# Design review: a minibinder against a regulator of ribonuclease activity B domain

The target is a regulator of ribonuclease activity B domain-containing protein from Gammaproteobacteria.

Target sequence: MTLPNDENGSVLAEMQAAGIDLSQPIIVEFFQLFEQQENANALAQHLTDSEMDVKVNVHPDQTPNVWDVDCQIEMIPSYDNIIAMEETFEQLARKFDGYNDGWGVHYA

Starting binder: MSLIELAEKFVKILEERYPNVKIVVVYEDDTYIIFAITPNGDKFIPIISKNLIRYIKREYSDEDMLKIISKENSKVYTVENGKLVEV

The two are predicted to dock like this:
């Protein structure tokens, strides 16, 4: 109810209604897509070399010639935190010719 | 709560939020993919697996969805009274 009426606000509202506890730090995953494997690996290396406390995995997508980068971060998934992190990953992905493909939360 | 119960909870939430939404659910590889399509053609695709709930941003064409629904090892469900009913 207090969440903005946009895509991320709706997702958070739906997760909350489903009983996911969004008030504490949980593992949030952010996903990026690349059309060149070397570019996905470059983002992954950049993140691994950075000060960010992120776990990164690169794997092929089901779509041929597409590669996924999965980024796990422990954070409180507030609306503002999700927006800020999506913007950060969008900018990083763009440096390597990739783009965001959404996000998700781990649950017990 | 079991995975199917969580998937059913998301289905009920989507039906409450989006009037006249049409929902098809696919179960494959311990994962429920929920295709929720409004009369306007807006698509909402939560993916529910063990320990992860994800919403994707990539576009799925009708052909892409049909390929997923047609996989031999998948189970396809419709919704009746908030419950998943296998097709």
């Amino acid at each position: 109810m207090t969440l903005p009426n946009d895509e991320n606000g709706s997702v958070l509202a739906e997760m909350q209604a489903a009983g996911i506890d969004l008030s504490q730090p949980i593992i949030v995953e952010f996903f990026q897509l690349f059309e060149q494997q070397e570019n996905a690996n470059a983002l992954a290396q950049h993140l691994t070399d950075s000060e960010m406390d992120v776990k990164v995995n690169v794997h092929p997508d089901q779509t041929p010639n597409v590669w996924d980068v999965d980024c796990q971060i422990e954070m409180i998934p507030s609306y503002d935190n999700i927006i800020a992190m999506e913007e950060t990953f969008e900018q990083l992905a763009r440096k390597f010719d990739g783009y965001n493909d959404g996000w998700g939360v781990h649950y017990a | 709560m079991s995975l199917i119960e969580l998937a059913e909870k998301f289905v009920k939430i989507l039906e409450e939020r989006y009037p006249n939404v049409k929902i098809v659910v696919v179960y494959e590889d311990d994962t429920y993919i929920i295709f929720a399509i409004t009369p306007n053609g807006d698509k909402f695709i939560p993916i529910i697996s063990k320990n992860l709930i994800r919403y994707i941003k990539r576009e799925y064409s009708d052909e892409d969805m049909l390929k997923i629904i047609s996989k031999e090892n998948s189970k396809v469900y419709t919704v009746e009274n908030g419950k998943l009913v296998e097709v």

Every structure and effect described here comes from computational prediction, not from measurement.

## The pairing strand, its following loop and the first helix

Step 1 makes the edit Y55L in the binder strand that pairs with the target. Y55 rests against target V11 and M15 and hydrogen-bonds to E14. The predicted consequence for complex formation is essentially no difference, so the starting design remains the incumbent. L55 keeps the backbone pairing with target W103 and touches E7 and V11, while binder L14 reaches target E14. The tyrosine's hydrogen bond appears replaceable.

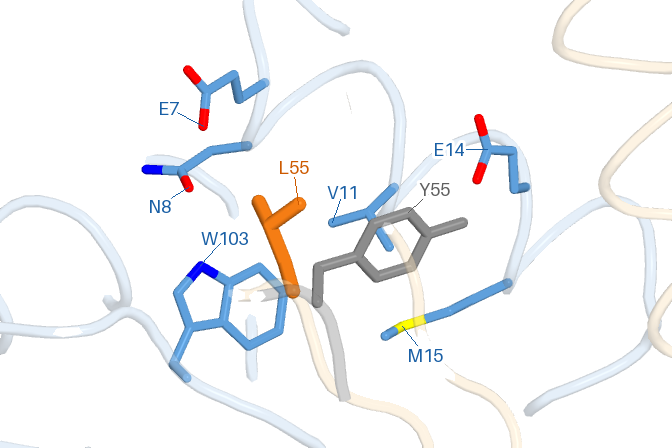
Y55L, with the old side chain gray, the new one orange, and target residues including E7, V11, E14, M15 and W103 blue. These views use one predicted model apiece and draw its polar contacts as dashes; a bond that most other predictions lack is treated as absent in the text.

Step 2 combines L6V and R58Y. Binder L6, in the first helix, touches target Y107; R58, in the loop after the strand, lies against target L33 and forms salt bridges with D61, D68 and D101. Relative to the incumbent, the pair makes a poorer predicted binder. V6 still reaches target Y107, but Y58 finds no lasting partner, which points to the lost arginine without isolating it.

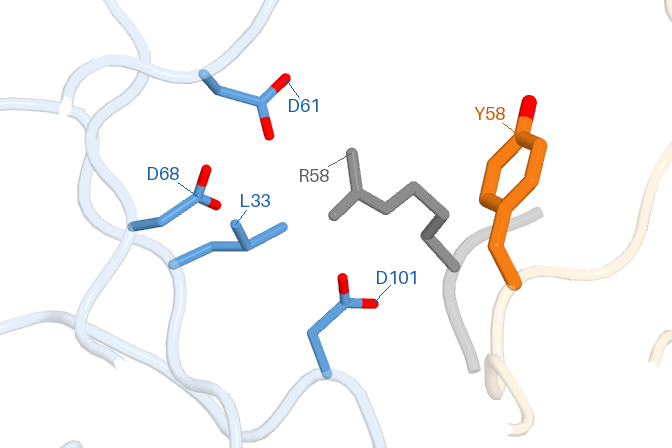
R58Y beside target L33, D61, D68 and D101.

Step 3 changes the same acid-facing arginine alone, with R58V. So edited, the binder is expected to bind less strongly. V58 still touches target D101 and bonds to it through the backbone, but the salt bridges disappear. A short, neutral side chain probably cannot serve this acidic patch.

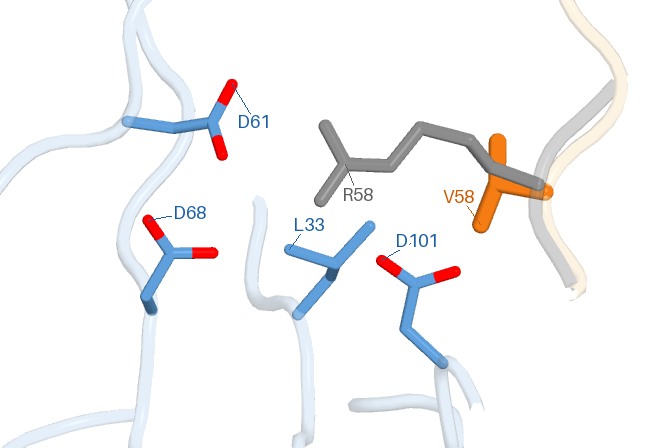
R58V with target L33, D61, D68 and D101.

Step 4 pairs R17Q with S49V. Binder R17, in the first helix, hydrogen-bonds to target S10 and forms a salt bridge with E14; binder S49 has a backbone hydrogen bond to target Y107. The edits greatly weaken the predicted association. The binder can no longer be placed reliably, so there are no contacts to show which edit is responsible.

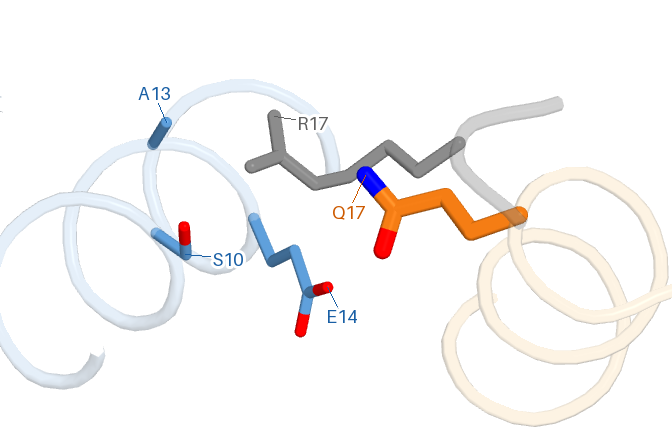
R17Q near target S10, A13 and E14.

Step 5 tries R58Q, putting a neutral polar group where arginine meets target D61, D68 and D101. The computed consequence for complex formation is a loss. Q58 hydrogen-bonds to target D101 but no longer engages the other acids. Together with valine and tyrosine, this suggests that arginine's charge and reach matter here.

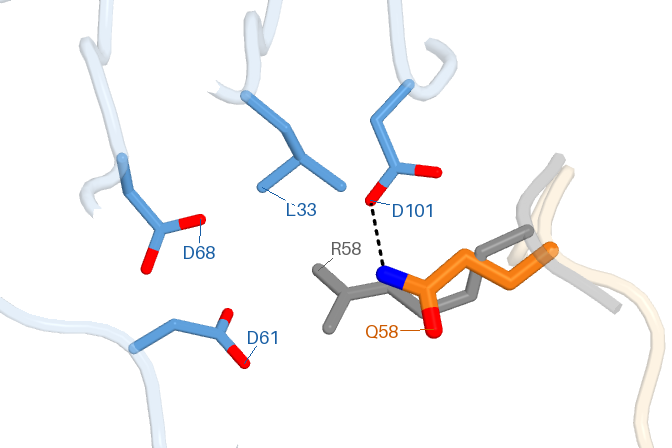
R58Q alongside target L33, D61, D68 and D101.

Step 6 introduces I53Y in the strand, where I53 sits against target I20 and Y107. This makes a far poorer predicted binder than the incumbent. Y53 keeps the backbone pairing with target V105 and touches M15 and Y107, but binder Y18 loses its hydrogen bond to target E14. The larger ring may crowd the space between strand and helices.

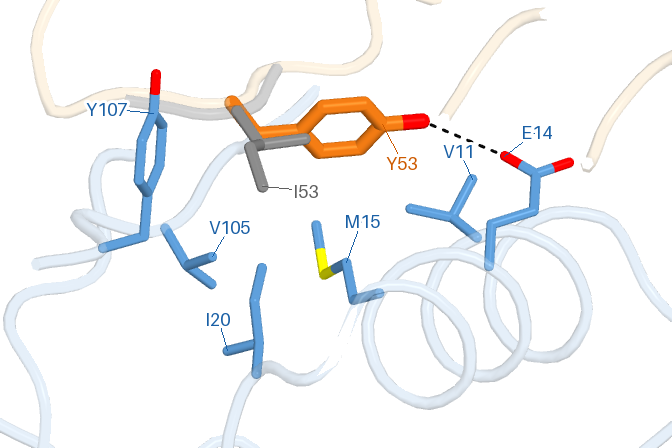
I53Y among target M15, I20, V105 and Y107.

Step 7 joins I13L and R58K. Binder I13, in the first helix, touches target E14, A17 and A18, while binder R58 spans the acidic patch. With these edits, the binder is expected to bind much less strongly. L13 loses target A18; K58 keeps the salt bridge to target D61 and bonds to T63, but drops the bridges to D68 and D101. Lysine may be an incomplete substitute for arginine's broad charged group, though either edit could contribute.

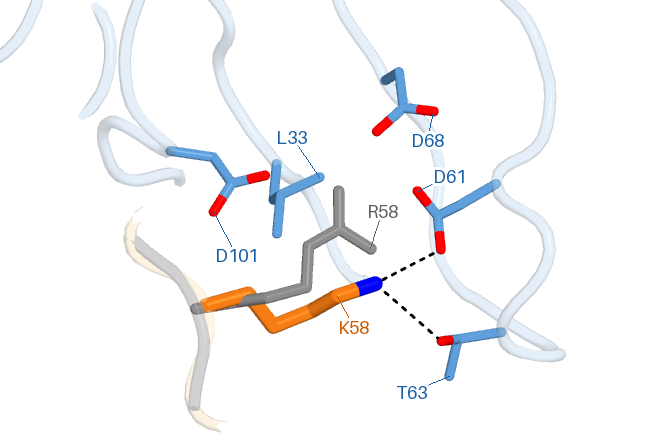
R58K with target L33, D61, T63, D68 and D101.

Step 8 applies I13K and R17V, replacing residues that together cover target S10, E14, A17 and A18. The modelled association weakens sharply. K13 lies along target A13, E14 and A17 without forming a salt bridge, and V17 makes no persistent contact. The new charge apparently cannot stand in for the old one, although the edits' effects cannot be separated.

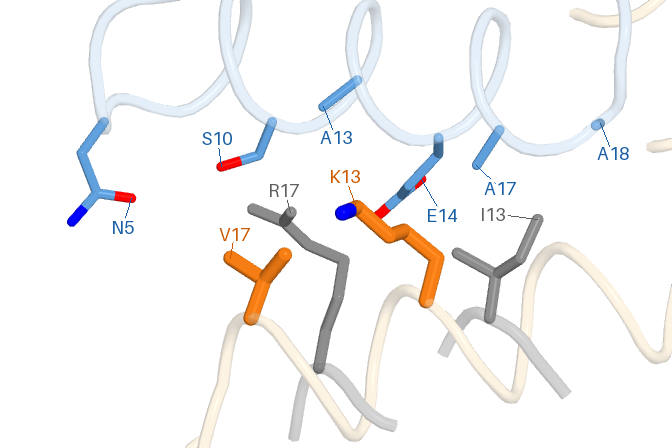
I13K and R17V facing target S10, A13, E14, A17 and A18.

Step 9 combines I13V with Y55L. I13 touches target E14, A17 and A18, and Y55 meets target V11, E14 and M15. The predicted consequence for complex formation is a gain, and both edits enter the incumbent. V13 settles against target A13 and E14, L55 against target E7 and V11, and binder R17 leaves target S10 for the backbone of L3 and P4. Since Y55L alone is neutral, I13V seems to make the difference, perhaps by letting the helix reseat. Whether it needs L55 is untested.

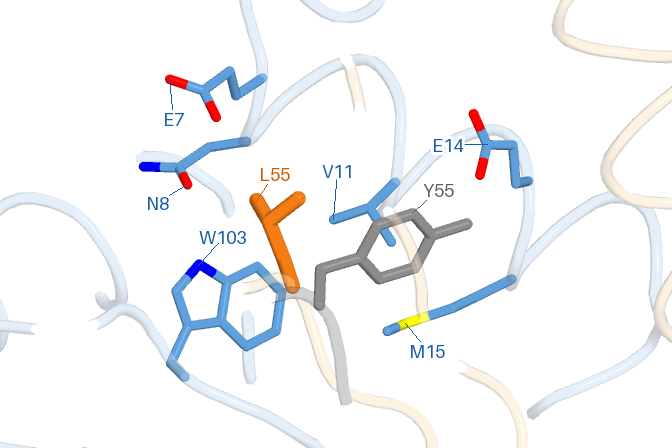
Y55L surrounded by target E7, N8, V11, E14, M15 and W103.

## The flanks of the pairing strand

Step 10 makes I56K in the loop after the strand, where isoleucine only grazes target E7 and D101. Relative to the incumbent, this makes a better predicted binder, and K56 is carried forward. The lysine forms a salt bridge with target D101, binder R54 gains a bond to that residue's backbone, and binder D64 bonds to target T63. The likely benefit is a complementary charge in place of an underused hydrophobic group.

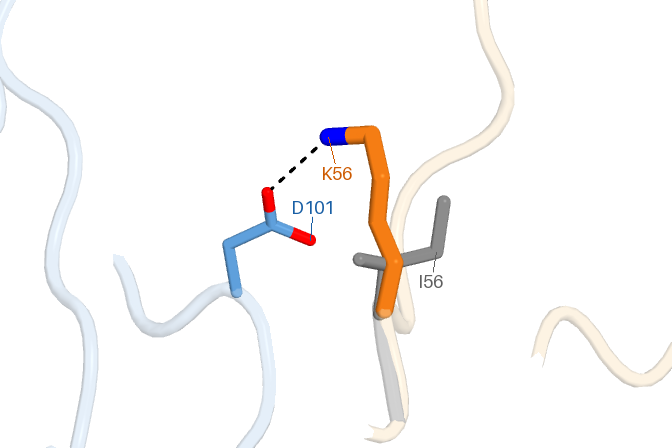
I56K next to target D101.

Step 11 tries S49T at a residue with a backbone hydrogen bond to target Y107. So edited, the binder is expected to bind about as strongly, and the incumbent keeps serine. T49 retains the bond, which plausibly explains why the extra methyl matters little.

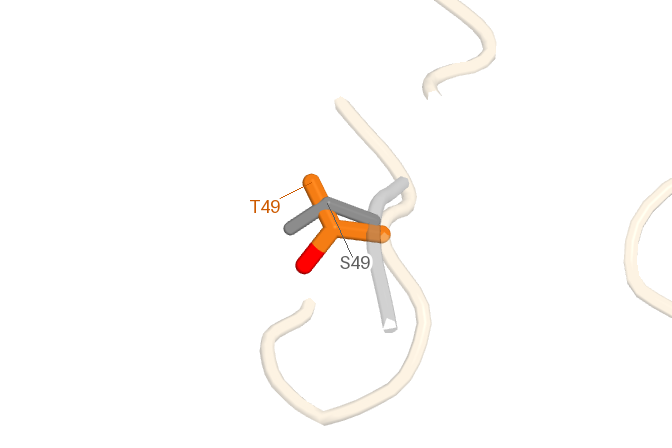
S49T, with no target residue near enough to be drawn.

Step 12 places N51E in the turn before the strand, where N51 bonds to the backbone of target Y107 through both backbone and side chain. The edit greatly weakens the predicted association. E51 keeps the backbone pairing and touches target A108, but the side-chain bond is gone, as is binder R54's salt bridge to target D101. Glutamate lacks asparagine's hydrogen-bond donor, and its charge may also suit this acidic target poorly.

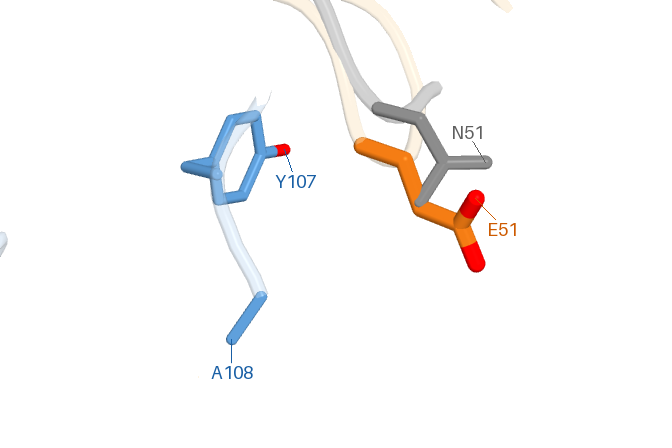
N51E beside target Y107 and A108.

## The helices and the strand's side chains

Step 13 makes L14R in the first helix, where the incumbent's leucine leans on target E14. The computed consequence for complex formation is a large loss. R14 keeps that contact and adds a salt bridge, yet binder K57 and R58 lose packing against the target. The leucine may help seat the helix in a way that a new ion pair cannot repay.

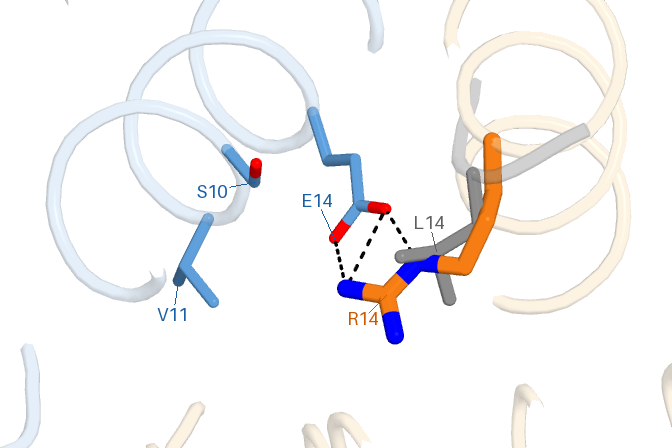
L14R near target S10, V11 and E14.

Step 14 introduces L52S in the strand, where leucine covers target G104 and H106. This makes a much poorer predicted binder than the incumbent. S52 merely brushes target V105 and Y107, and binder R54 loses its bonds to target D101. Glycine leaves an open spot on the target's strand, which serine is probably too small and polar to cover.

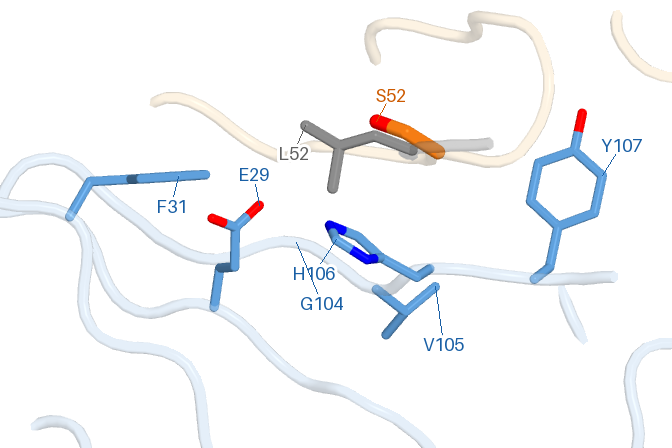
L52S opposite target F31, G104, V105, H106 and Y107.

Step 15 couples K9A with L14R; in the first helix, K9 touches target A18 and L14 touches target E14. With both edits, the binder is expected to bind far less strongly. A9 still meets target A18, and R14 again forms its salt bridge. L14R alone is enough for a large loss, so the effect of K9A remains unknown.

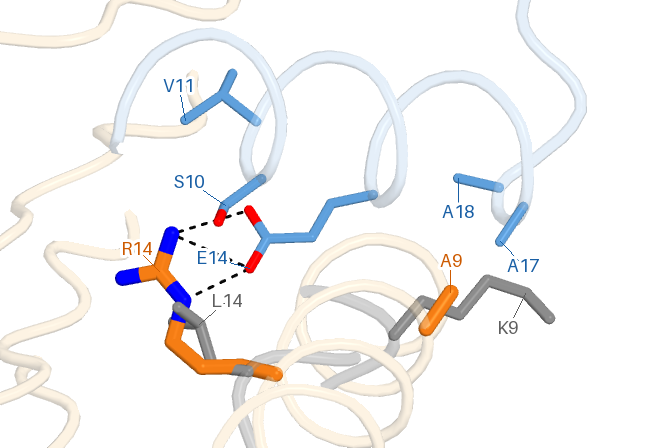
L14R and K9A with target S10, V11, E14, A17 and A18.

Step 16 makes S70N in the second helix, at a serine with no sustained target contact. The predicted association is essentially unaltered, and the edit is not kept. N70 likewise stays clear of the target, which probably explains the result.

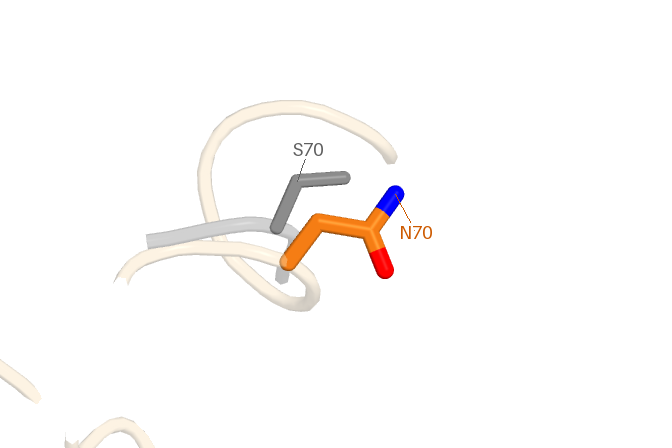
S70N, with no target residue within drawing distance.

## The whole interface

The best design overall carries I13V, Y55L and I56K. Its interface is confidently modelled, and it is predicted to bind better than the start.

Final binder: MSLIELAEKFVKVLEERYPNVKIVVVYEDDTYIIFAITPNGDKFIPIISKNLIRLKKREYSDEDMLKIISKENSKVYTVENGKLVEV

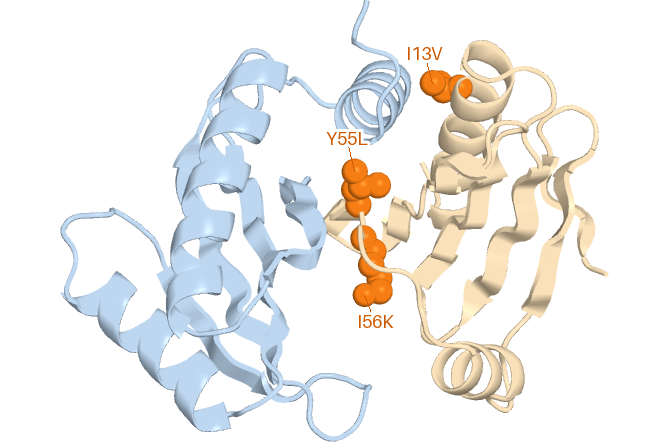
The final complex, with the target pale blue, the binder pale orange, and the I13V, Y55L and I56K side chains as orange spheres.

The predictions favor a binder whose backbone pairs with target W103, V105 and Y107 through binder positions 55, 53 and 51. Side chains still matter along this stretch: asparagine is preferred to glutamate at 51, leucine to serine at 52, and isoleucine to tyrosine at 53. Position 55 accepts leucine or tyrosine.

Around target D101, they favor positive residues on the binder: R54, which is never varied, K56 and R58. Every variant replacing R58 fares worse, although its starting salt bridges are absent from the final model, where it lies against target Y99 and D101.

Against the target's helix, they favor compact hydrophobic residues, binder V13 (tested alongside L55) and L14. Binder R17 reaches target L3 to N5 and looks worth keeping, though it is only ever replaced together with another edit.

The models argue against an acid at binder position 51, a small polar residue at 52, a bulky ring at 53, a neutral residue at 58 and arginine at 14. An added salt bridge is predicted to help at 56, where the old side chain does little, but not at 14, where it replaces a leucine already packed against the target.